# Substitutions in a minibinder against At2g43970/F6E13.10

The target was At2g43970/F6E13.10 from Acidithiobacillus ferrooxidans, in a sequence that may represent a single domain. Its binding site was largely helical, with nonpolar side chains lying among charged and polar ones.

Target sequence: MRTEKDKGLINKSADCADLLSNSLQAMVSADDLLLGEMAAALLNDARVLNNKLERIRYLVTSATEGDAG

Starting 90-residue minibinder: DLLKELDELFDEAEKKIKERKKSAEGGSGDIYKKVSLDNIVTKSYIRLGKRLKEAYKKAAESDDEDDEKEAKALKKALKSIKKNLKELLQ

Folding the sequences together gives this model.
């Protein structure tokens, strides 16, 4: 069974992924258009990562809702 | 034909952005976040793609050897955008 510490670790990981997405989004506007394209591809990868982290967060939250703790 | 395909794809992507937003109305926060991320990436590809398309057209009009090499690199980036944007619209 997952603890409150484990939930915190998962939430922190999701927050880091959001920050990375924000940085990559800014990089898409680089003056170097080839760098911008590489950043857009990385941003798309970060979108997939964010989707996976949200699924993990959902599963952890759903599994522990009955504990009231 | 690449440029025409890109223009059609950008139009399709703009429609998809609107469809996603409309479908997410009244949805949960989880659905809204996913739609927002999808649309952020889609909008980024459209904006970047249009800039790359114009830079490619300018480089392709030049007879200069350096501009020919740049046009080749820009074309490769446009093909990557086309592939990734098509996948994003599926």
């Amino acid at each position: 069974m997952r603890t409150e510490k484990d939930k915190g670790l998962i939430n922190k990981s999701a927050d880091c992924a959001d920050l990375l997405s924000n940085s990559l989004q800014a990089m898409v506007s680089a003056d170097d258009l080839l760098l911008g394209e590489m950043a857009a591809a990385l941003l798309n990868d970060a979108r997939v990562l964010n989707n996976k982290l949200e699924r993990i967060r959902y599963l952890v939250t759903s599994a522990t809702e009955g504990d009231a703790g | 034909d690449l440029l025409k395909e890109l223009d059609e794809l950008f139009d399709e992507a703009e429609k998809k952005i609107k469809e996603r937003k409309k479908s997410a109305e009244g949805g949960s926060g989880d659905i809204y976040k996913k739609v927002s991320l999808d649309n952020i990436v889609t909008k980024s590809y459209i904006r970047l793609g249009k800039r790359l398309k114009e830079a490619y057209k300018k480089a392709a009009e030049s007879d200069d050897e350096d501009d020919e090499k740049e046009a080749k690199a820009l074309k490769k980036a446009l093909k990557s955008i086309k592939k990734n944007l098509k996948e994003l619209l599926q």

The binder's second helix ran along the site, from target Asp18 and Glu54, past Arg47, to Val28 and Leu33. Its third helix met target Leu34, Glu37 and Arg47. Each mutant was made from, and compared with, the best design so far, called the template. All structures and outcomes here were computed rather than measured, and real binding may differ.

## L37N/S80R

With L37N/S80R, predicted affinity rose sharply. Binder Leu37 had rested against target Asn50; Asn37 kept that contact and hydrogen-bonded to Asn50 and Asn51. Binder Arg80 replaced serine's hydrogen bond to target Glu37 with packing and a salt bridge. Both substitutions plausibly suited their polar partners, but their contributions could not be separated. This mutant became the template.

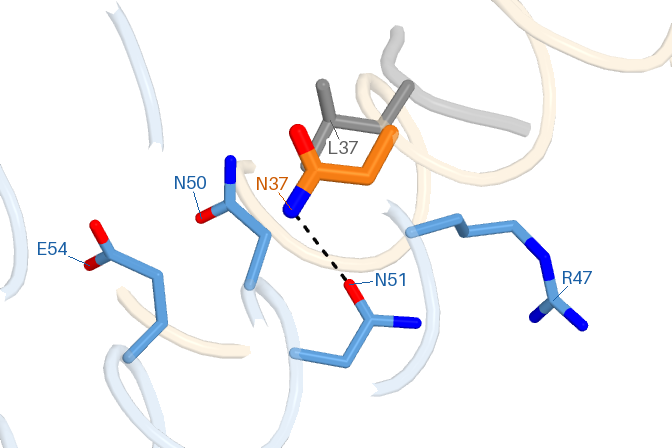
L37N beside target Arg47, Asn50, Asn51 and Glu54, with the old side chain gray, the new one orange and target residues blue. The close-ups each come from a single predicted structure, whose polar contacts are dashed; the description keeps to bonds found in a majority of the models.

## D38N/L48R

The D38N/L48R pair caused a steep fall in predicted affinity. Binder Asp38 had formed a salt bridge with target Arg47 and a hydrogen bond with Asn51, while binder Leu48 lay against target Val28, Gly36 and Glu37. The mutant could not be placed reliably, so a lost charge pair or a partly buried arginine remained conjectures.

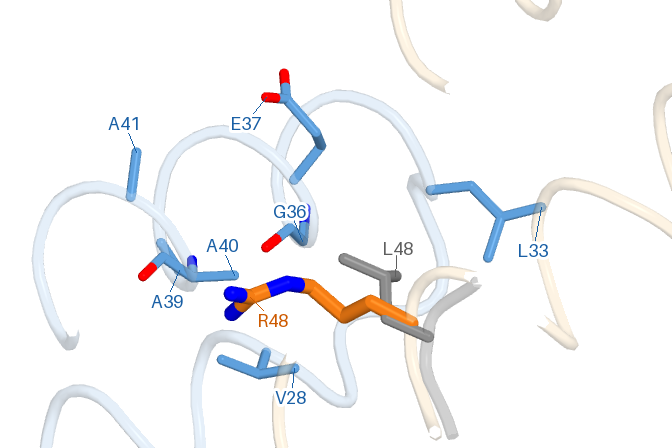
L48R overlaid on the template's pose, near target Val28, Gly36 and Glu37.

## A77I/R80K

For A77I/R80K, predicted affinity fell far below the template's. Binder Ala77 and Arg80 had both touched target Glu37, and no dependable model of the new complex emerged. Lysine preserved the charge, so its shorter reach or crowding by the branched isoleucine may have been responsible.

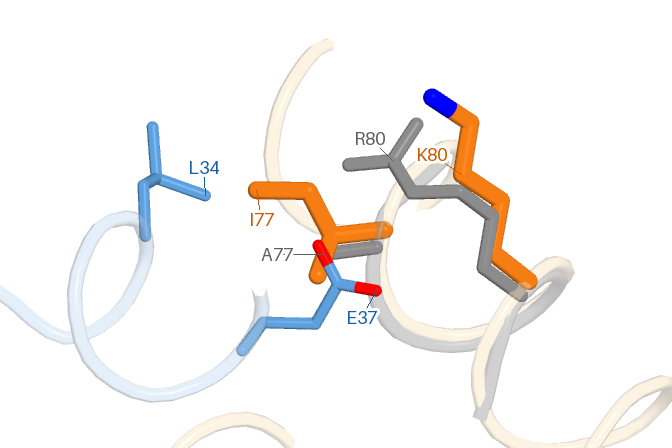
A77I/R80K overlaid on the template's pose, near target Leu34 and Glu37.

## D30L/K34I

Introducing D30L/K34I made predicted affinity rise. Binder Asp30 had touched only target Tyr58, whereas Leu30 also reached Glu54 and Arg55. Binder Ile34 retained lysine's contact with target Asn51 and added Arg55. Long charged side chains have hydrocarbon stems, which probably offered these nonpolar residues a useful surface. Both substitutions were carried into the new template.

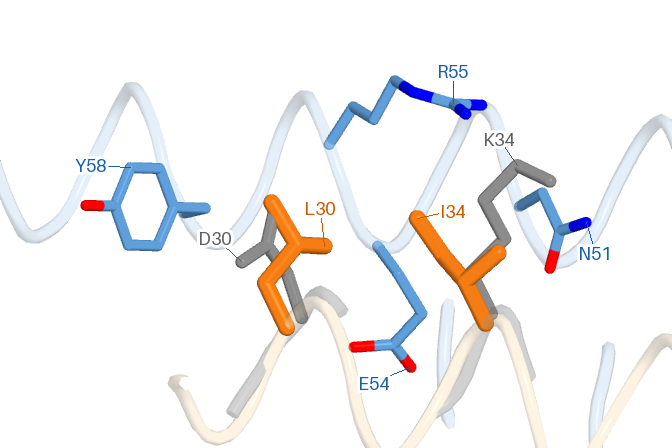
D30L/K34I with target Asn51, Glu54, Arg55 and Tyr58.

## I40N/A77M

The I40N/A77M mutant had about the same predicted affinity as the template. Binder Asn40 largely lost isoleucine's contact with target Gln25, while binder Met77 extended beyond target Glu37 to Leu34. The loss and gain may have cancelled, or both may have been minor. Neither substitution was kept.

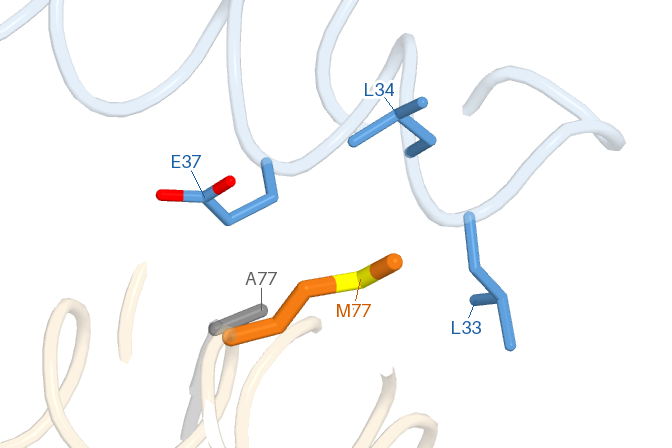
A77M with target Leu33, Leu34 and Glu37.

## S44R/R80N

After S44R/R80N, predicted affinity held roughly steady, and the template was retained. Binder Arg44 exchanged serine's contact with target Val28 for one with Leu43 and a hydrogen bond to Ser29. Binder Asn80 still touched target Glu37 but could not form a salt bridge. That bridge therefore seemed dispensable, at least with Arg44 present.

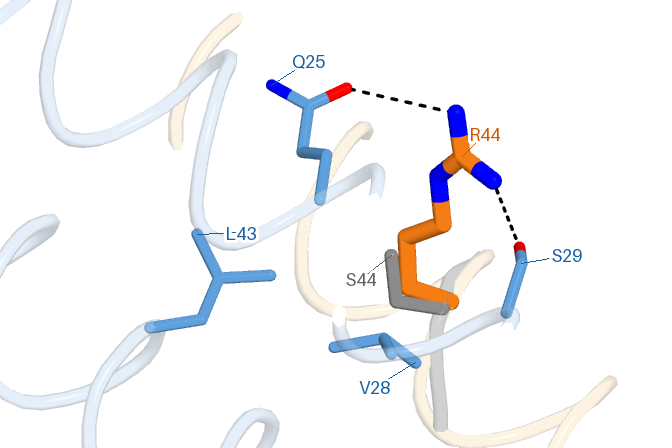
S44R with target Gln25, Val28, Ser29 and Leu43.

## N37Q/I40Y

With N37Q/I40Y, predicted affinity fell. Binder Gln37, a methylene longer than asparagine, hydrogen-bonded to target Asp18 and Asn50 instead of Asn51. Binder Tyr40 met target Gln25 as isoleucine had. The shorter amide may have fitted better, although a cost from the aromatic ring could not be excluded.

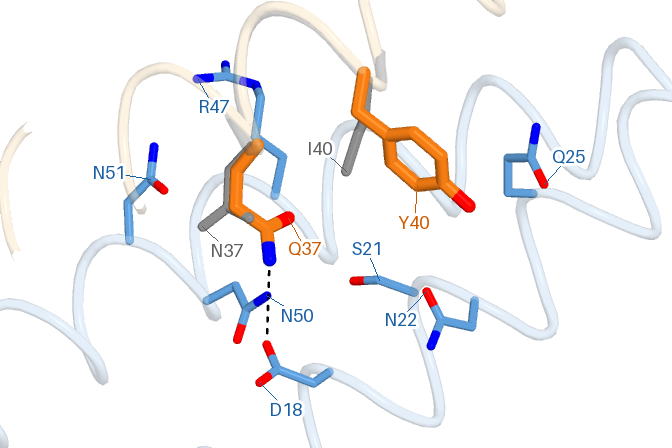
N37Q/I40Y with target Asp18, Gln25, Asn50 and Asn51.

## V41Y/R51Y

Combining V41Y and R51Y brought a large fall in predicted affinity. Binder Val41 had nestled among target Leu43, Asn44 and Arg47, where a tyrosine ring might not fit. Binder Arg51 had lain against target Leu33 and hydrogen-bonded to the Ala30 backbone. The mutant's position was too uncertain to show which change mattered.

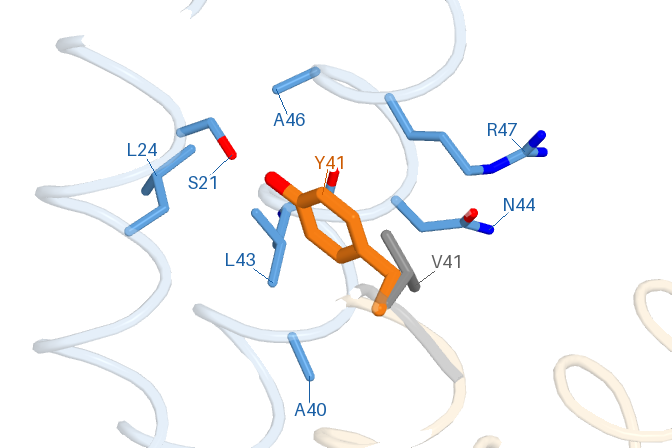
V41Y overlaid on the template's pose, near target Leu43, Asn44 and Arg47.

## K33Y/D38Q

In K33Y/D38Q, predicted affinity fell sharply. Binder Tyr33 offered target Asp18 a hydrogen bond in place of lysine's salt bridge, and touched Asn50 and Glu54. Binder Gln38 found no lasting partner, giving up aspartate's links to target Arg47 and Asn51. Other binder residues met Arg47, but neutral contacts apparently could not replace the lost charge pairing.

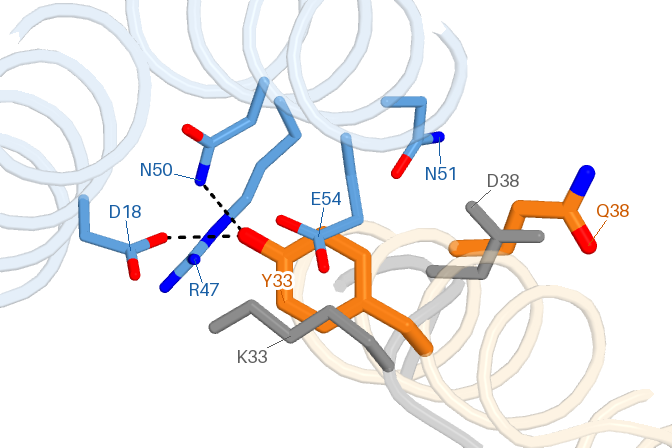
K33Y/D38Q with target Asp18, Arg47, Asn50, Asn51 and Glu54.

## D38R/I40A

The D38R/I40A substitutions produced a steep fall in predicted affinity. Binder Arg38 put a positive charge beside target Arg47, probably turning attraction into repulsion. Binder Ala40 scarcely reached target Gln25. Since I40N/A77M had tolerated a similar loss at Gln25, the charge reversal was the likelier cause.

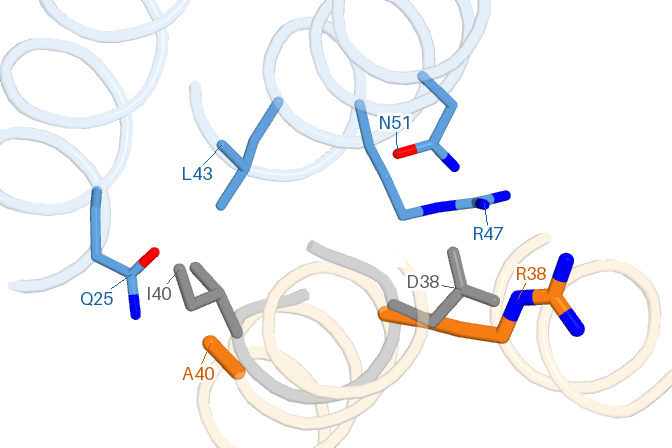
D38R/I40A with target Gln25, Leu43, Arg47 and Asn51.

## L52K/L74W

For L52K/L74W, predicted affinity fell greatly. Binder Lys52 kept leucine's contacts with target Leu33 and Glu37 and added a salt bridge to the latter. Binder Trp74 met target Leu33, whereas leucine had met Leu34. Meanwhile, binder Leu48 lost target Val28, and binder Ala77 and Arg80 no longer fitted closely against target Glu37. Disturbed packing seems to have outweighed the new charge pair.

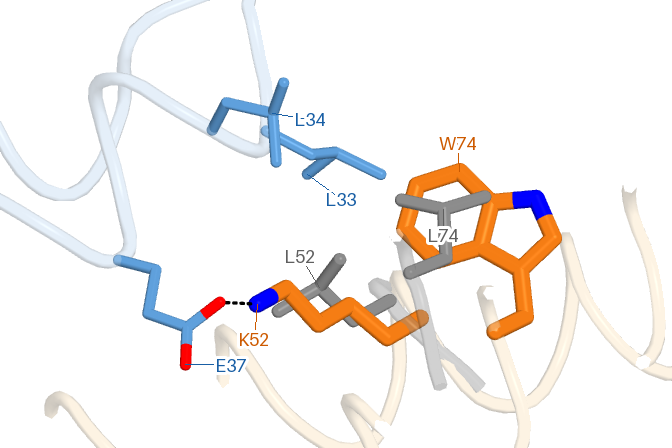
L52K/L74W with target Leu33, Leu34 and Glu37.

## N37S/I40L

The N37S/I40L mutant showed a fall in predicted affinity. Binder Ser37 lost asparagine's hydrogen bond to target Asn51, while binder Leu40 preserved the contact with target Gln25. Binder Lys33 also switched its salt bridge from target Asp18 to Glu54, near the positive Arg57. Serine was probably too short, though it was not tested alone.

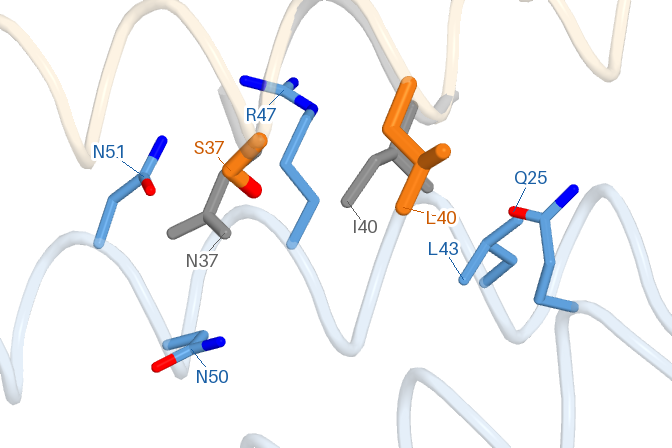
N37S/I40L with target Gln25, Arg47, Asn50 and Asn51.

## Y45F/R51Y

With Y45F/R51Y, predicted affinity fell steeply, and no trustworthy arrangement of the complex was found. Binder Tyr45, which had touched target Ala40 and Asn44, lost only its hydroxyl. Replacing binder Arg51 removed the group that bonded to the target Ala30 backbone. R51Y had now appeared in two large falls, making it a suspect without clearing either companion substitution.

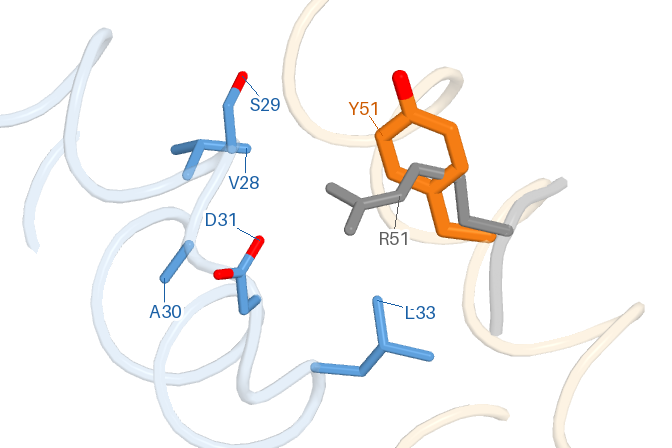
R51Y overlaid on the template's pose, near target Ala30, Asp31 and Leu33.

## L30F/A55S

The L30F/A55S pair left predicted affinity essentially unchanged and was not adopted. Binder Phe30 covered target Glu54, Arg55 and Tyr58 as leucine had, although binder Ile34 lost its contact with Arg55. Binder residue 55 only grazed target Leu33 in either form. The larger ring offered no evident advantage.

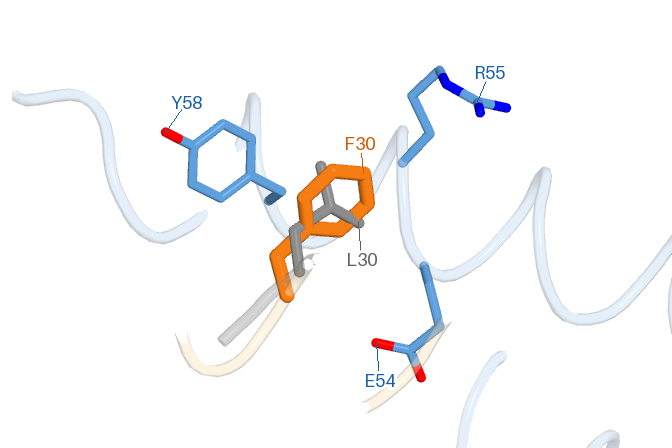
L30F with target Glu54, Arg55 and Tyr58.

## L30Y/R51A

On introducing L30Y/R51A, predicted affinity fell. Binder Tyr30 retained leucine's partners and hydrogen-bonded to target Arg55. Binder Ala51, however, lost the bond to the target Ala30 backbone and most contact with Leu33. Because a ring had been tolerated at binder position 30, the missing arginine was the more plausible cause.

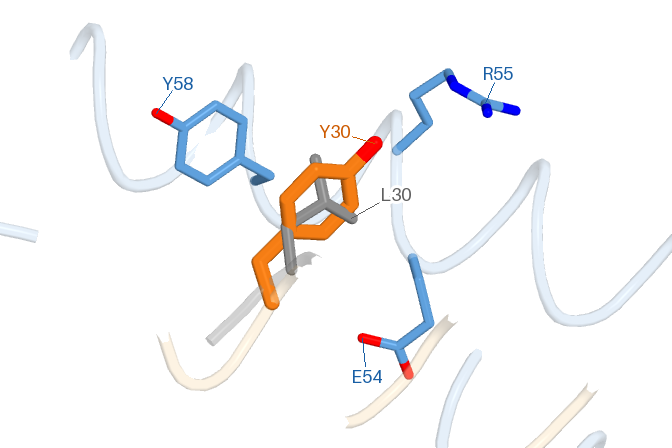
L30Y with target Glu54, Arg55 and Tyr58.

## D38N/S44R

For D38N/S44R, predicted affinity hardly moved, and the template stayed. Binder Asn38 lacked the salt bridge but hydrogen-bonded to target Arg47 and Asn51. Binder Arg44 bonded to target Gln25 and Ser29, perhaps compensating. This tolerance of asparagine suggested that L48R had driven the earlier fall of D38N/L48R.

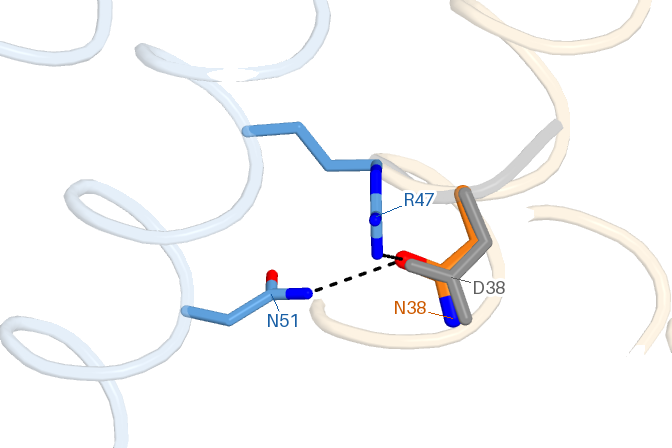
D38N with target Arg47 and Asn51.

## N37R/A55E

The N37R/A55E substitutions led to a fall in predicted affinity. Binder Arg37 traded the hydrogen bond to target Asn51 for salt bridges with Asp18 and Glu54, and binder Glu55 reached target Leu33. Yet binder Lys33 lost its bridge to target Asp18, and binder Arg51 its bond to target Ala30. The new interactions may have displaced more useful ones.

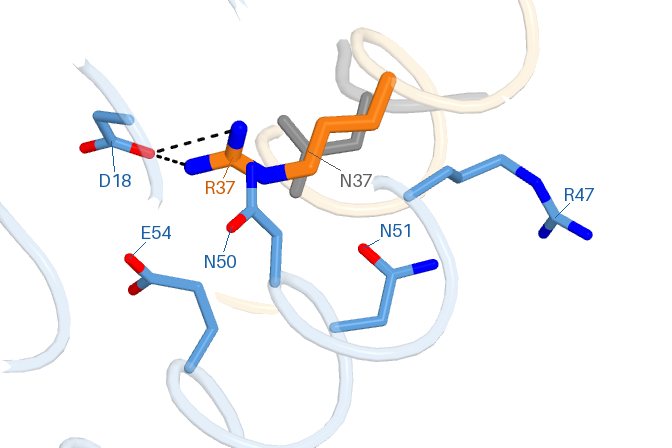
N37R with target Asp18, Asn50, Asn51 and Glu54.

## K33A/L88K

With K33A/L88K, predicted affinity fell sharply. Binder Ala33 lost lysine's contacts with target Asp18 and Glu54. Binder Lys88 hydrogen-bonded to target Asn44 instead of lying against Arg47 as leucine had, possibly avoiding the like charge. Binder Asp38 also lost its hold on target Arg47 and Asn51, so the disruption extended beyond the substituted positions.

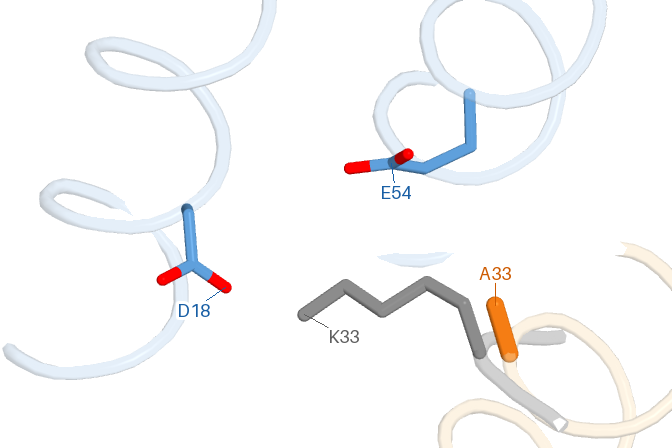
K33A with target Asp18 and Glu54.

## The final design: D30L/K34I/L37N/S80R

The best design combined L37N/S80R with D30L/K34I, and its predicted affinity was far above that of the starting binder. Its interface was modelled with confidence.

Final sequence: DLLKELDELFDEAEKKIKERKKSAEGGSGLIYKIVSNDNIVTKSYIRLGKRLKEAYKKAAESDDEDDEKEAKALKKALKRIKKNLKELLQ

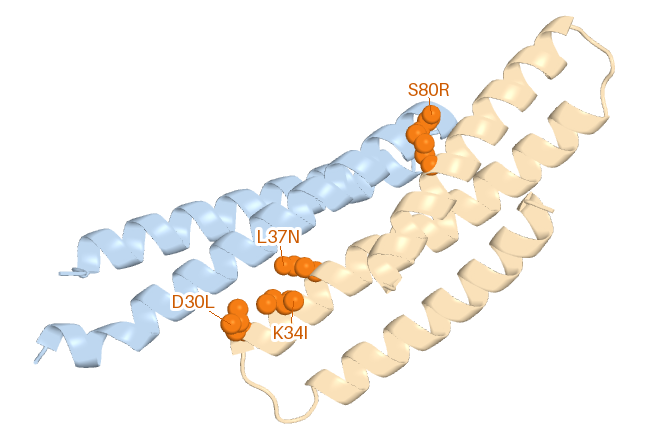
The final complex, with the target pale blue, the binder pale orange and side chains that differ from the start as orange spheres.

## What the target wants from a binder

Because substitutions came in pairs, preferences at single positions remain inferences. In the polar part of the site, the predictions favored binder Lys33 opposite target Asp18, binder Asn37 beside target Asn51, and binder Asp38 against target Arg47 and Asn51. Asparagine also served at binder position 38 when accompanied by Arg44.

Around these residues, the predictions favored nonpolar packing: binder Leu30 (or phenylalanine) and Ile34 near target Arg55, compact binder Val41 and Leu88 beside target Arg47, and binder Leu48, Leu52 and Leu74 over target Val28, Leu33 and Leu34. They also favored binder Arg51 reaching the target backbone at Ala30. Binder positions 40, 44, 77 and 80 accepted some variation, though not A77I/R80K.

The changes to avoid were those that accompanied falls in predicted affinity: replacing binder Lys33 or Arg51, lengthening or shortening Asn37, placing glutamine or arginine at position 38, adding large rings at 41 or 74, and putting positive charges at 48, 52 or 88. In these models, a new salt bridge or hydrogen bond was no assurance of improvement when established contacts were lost.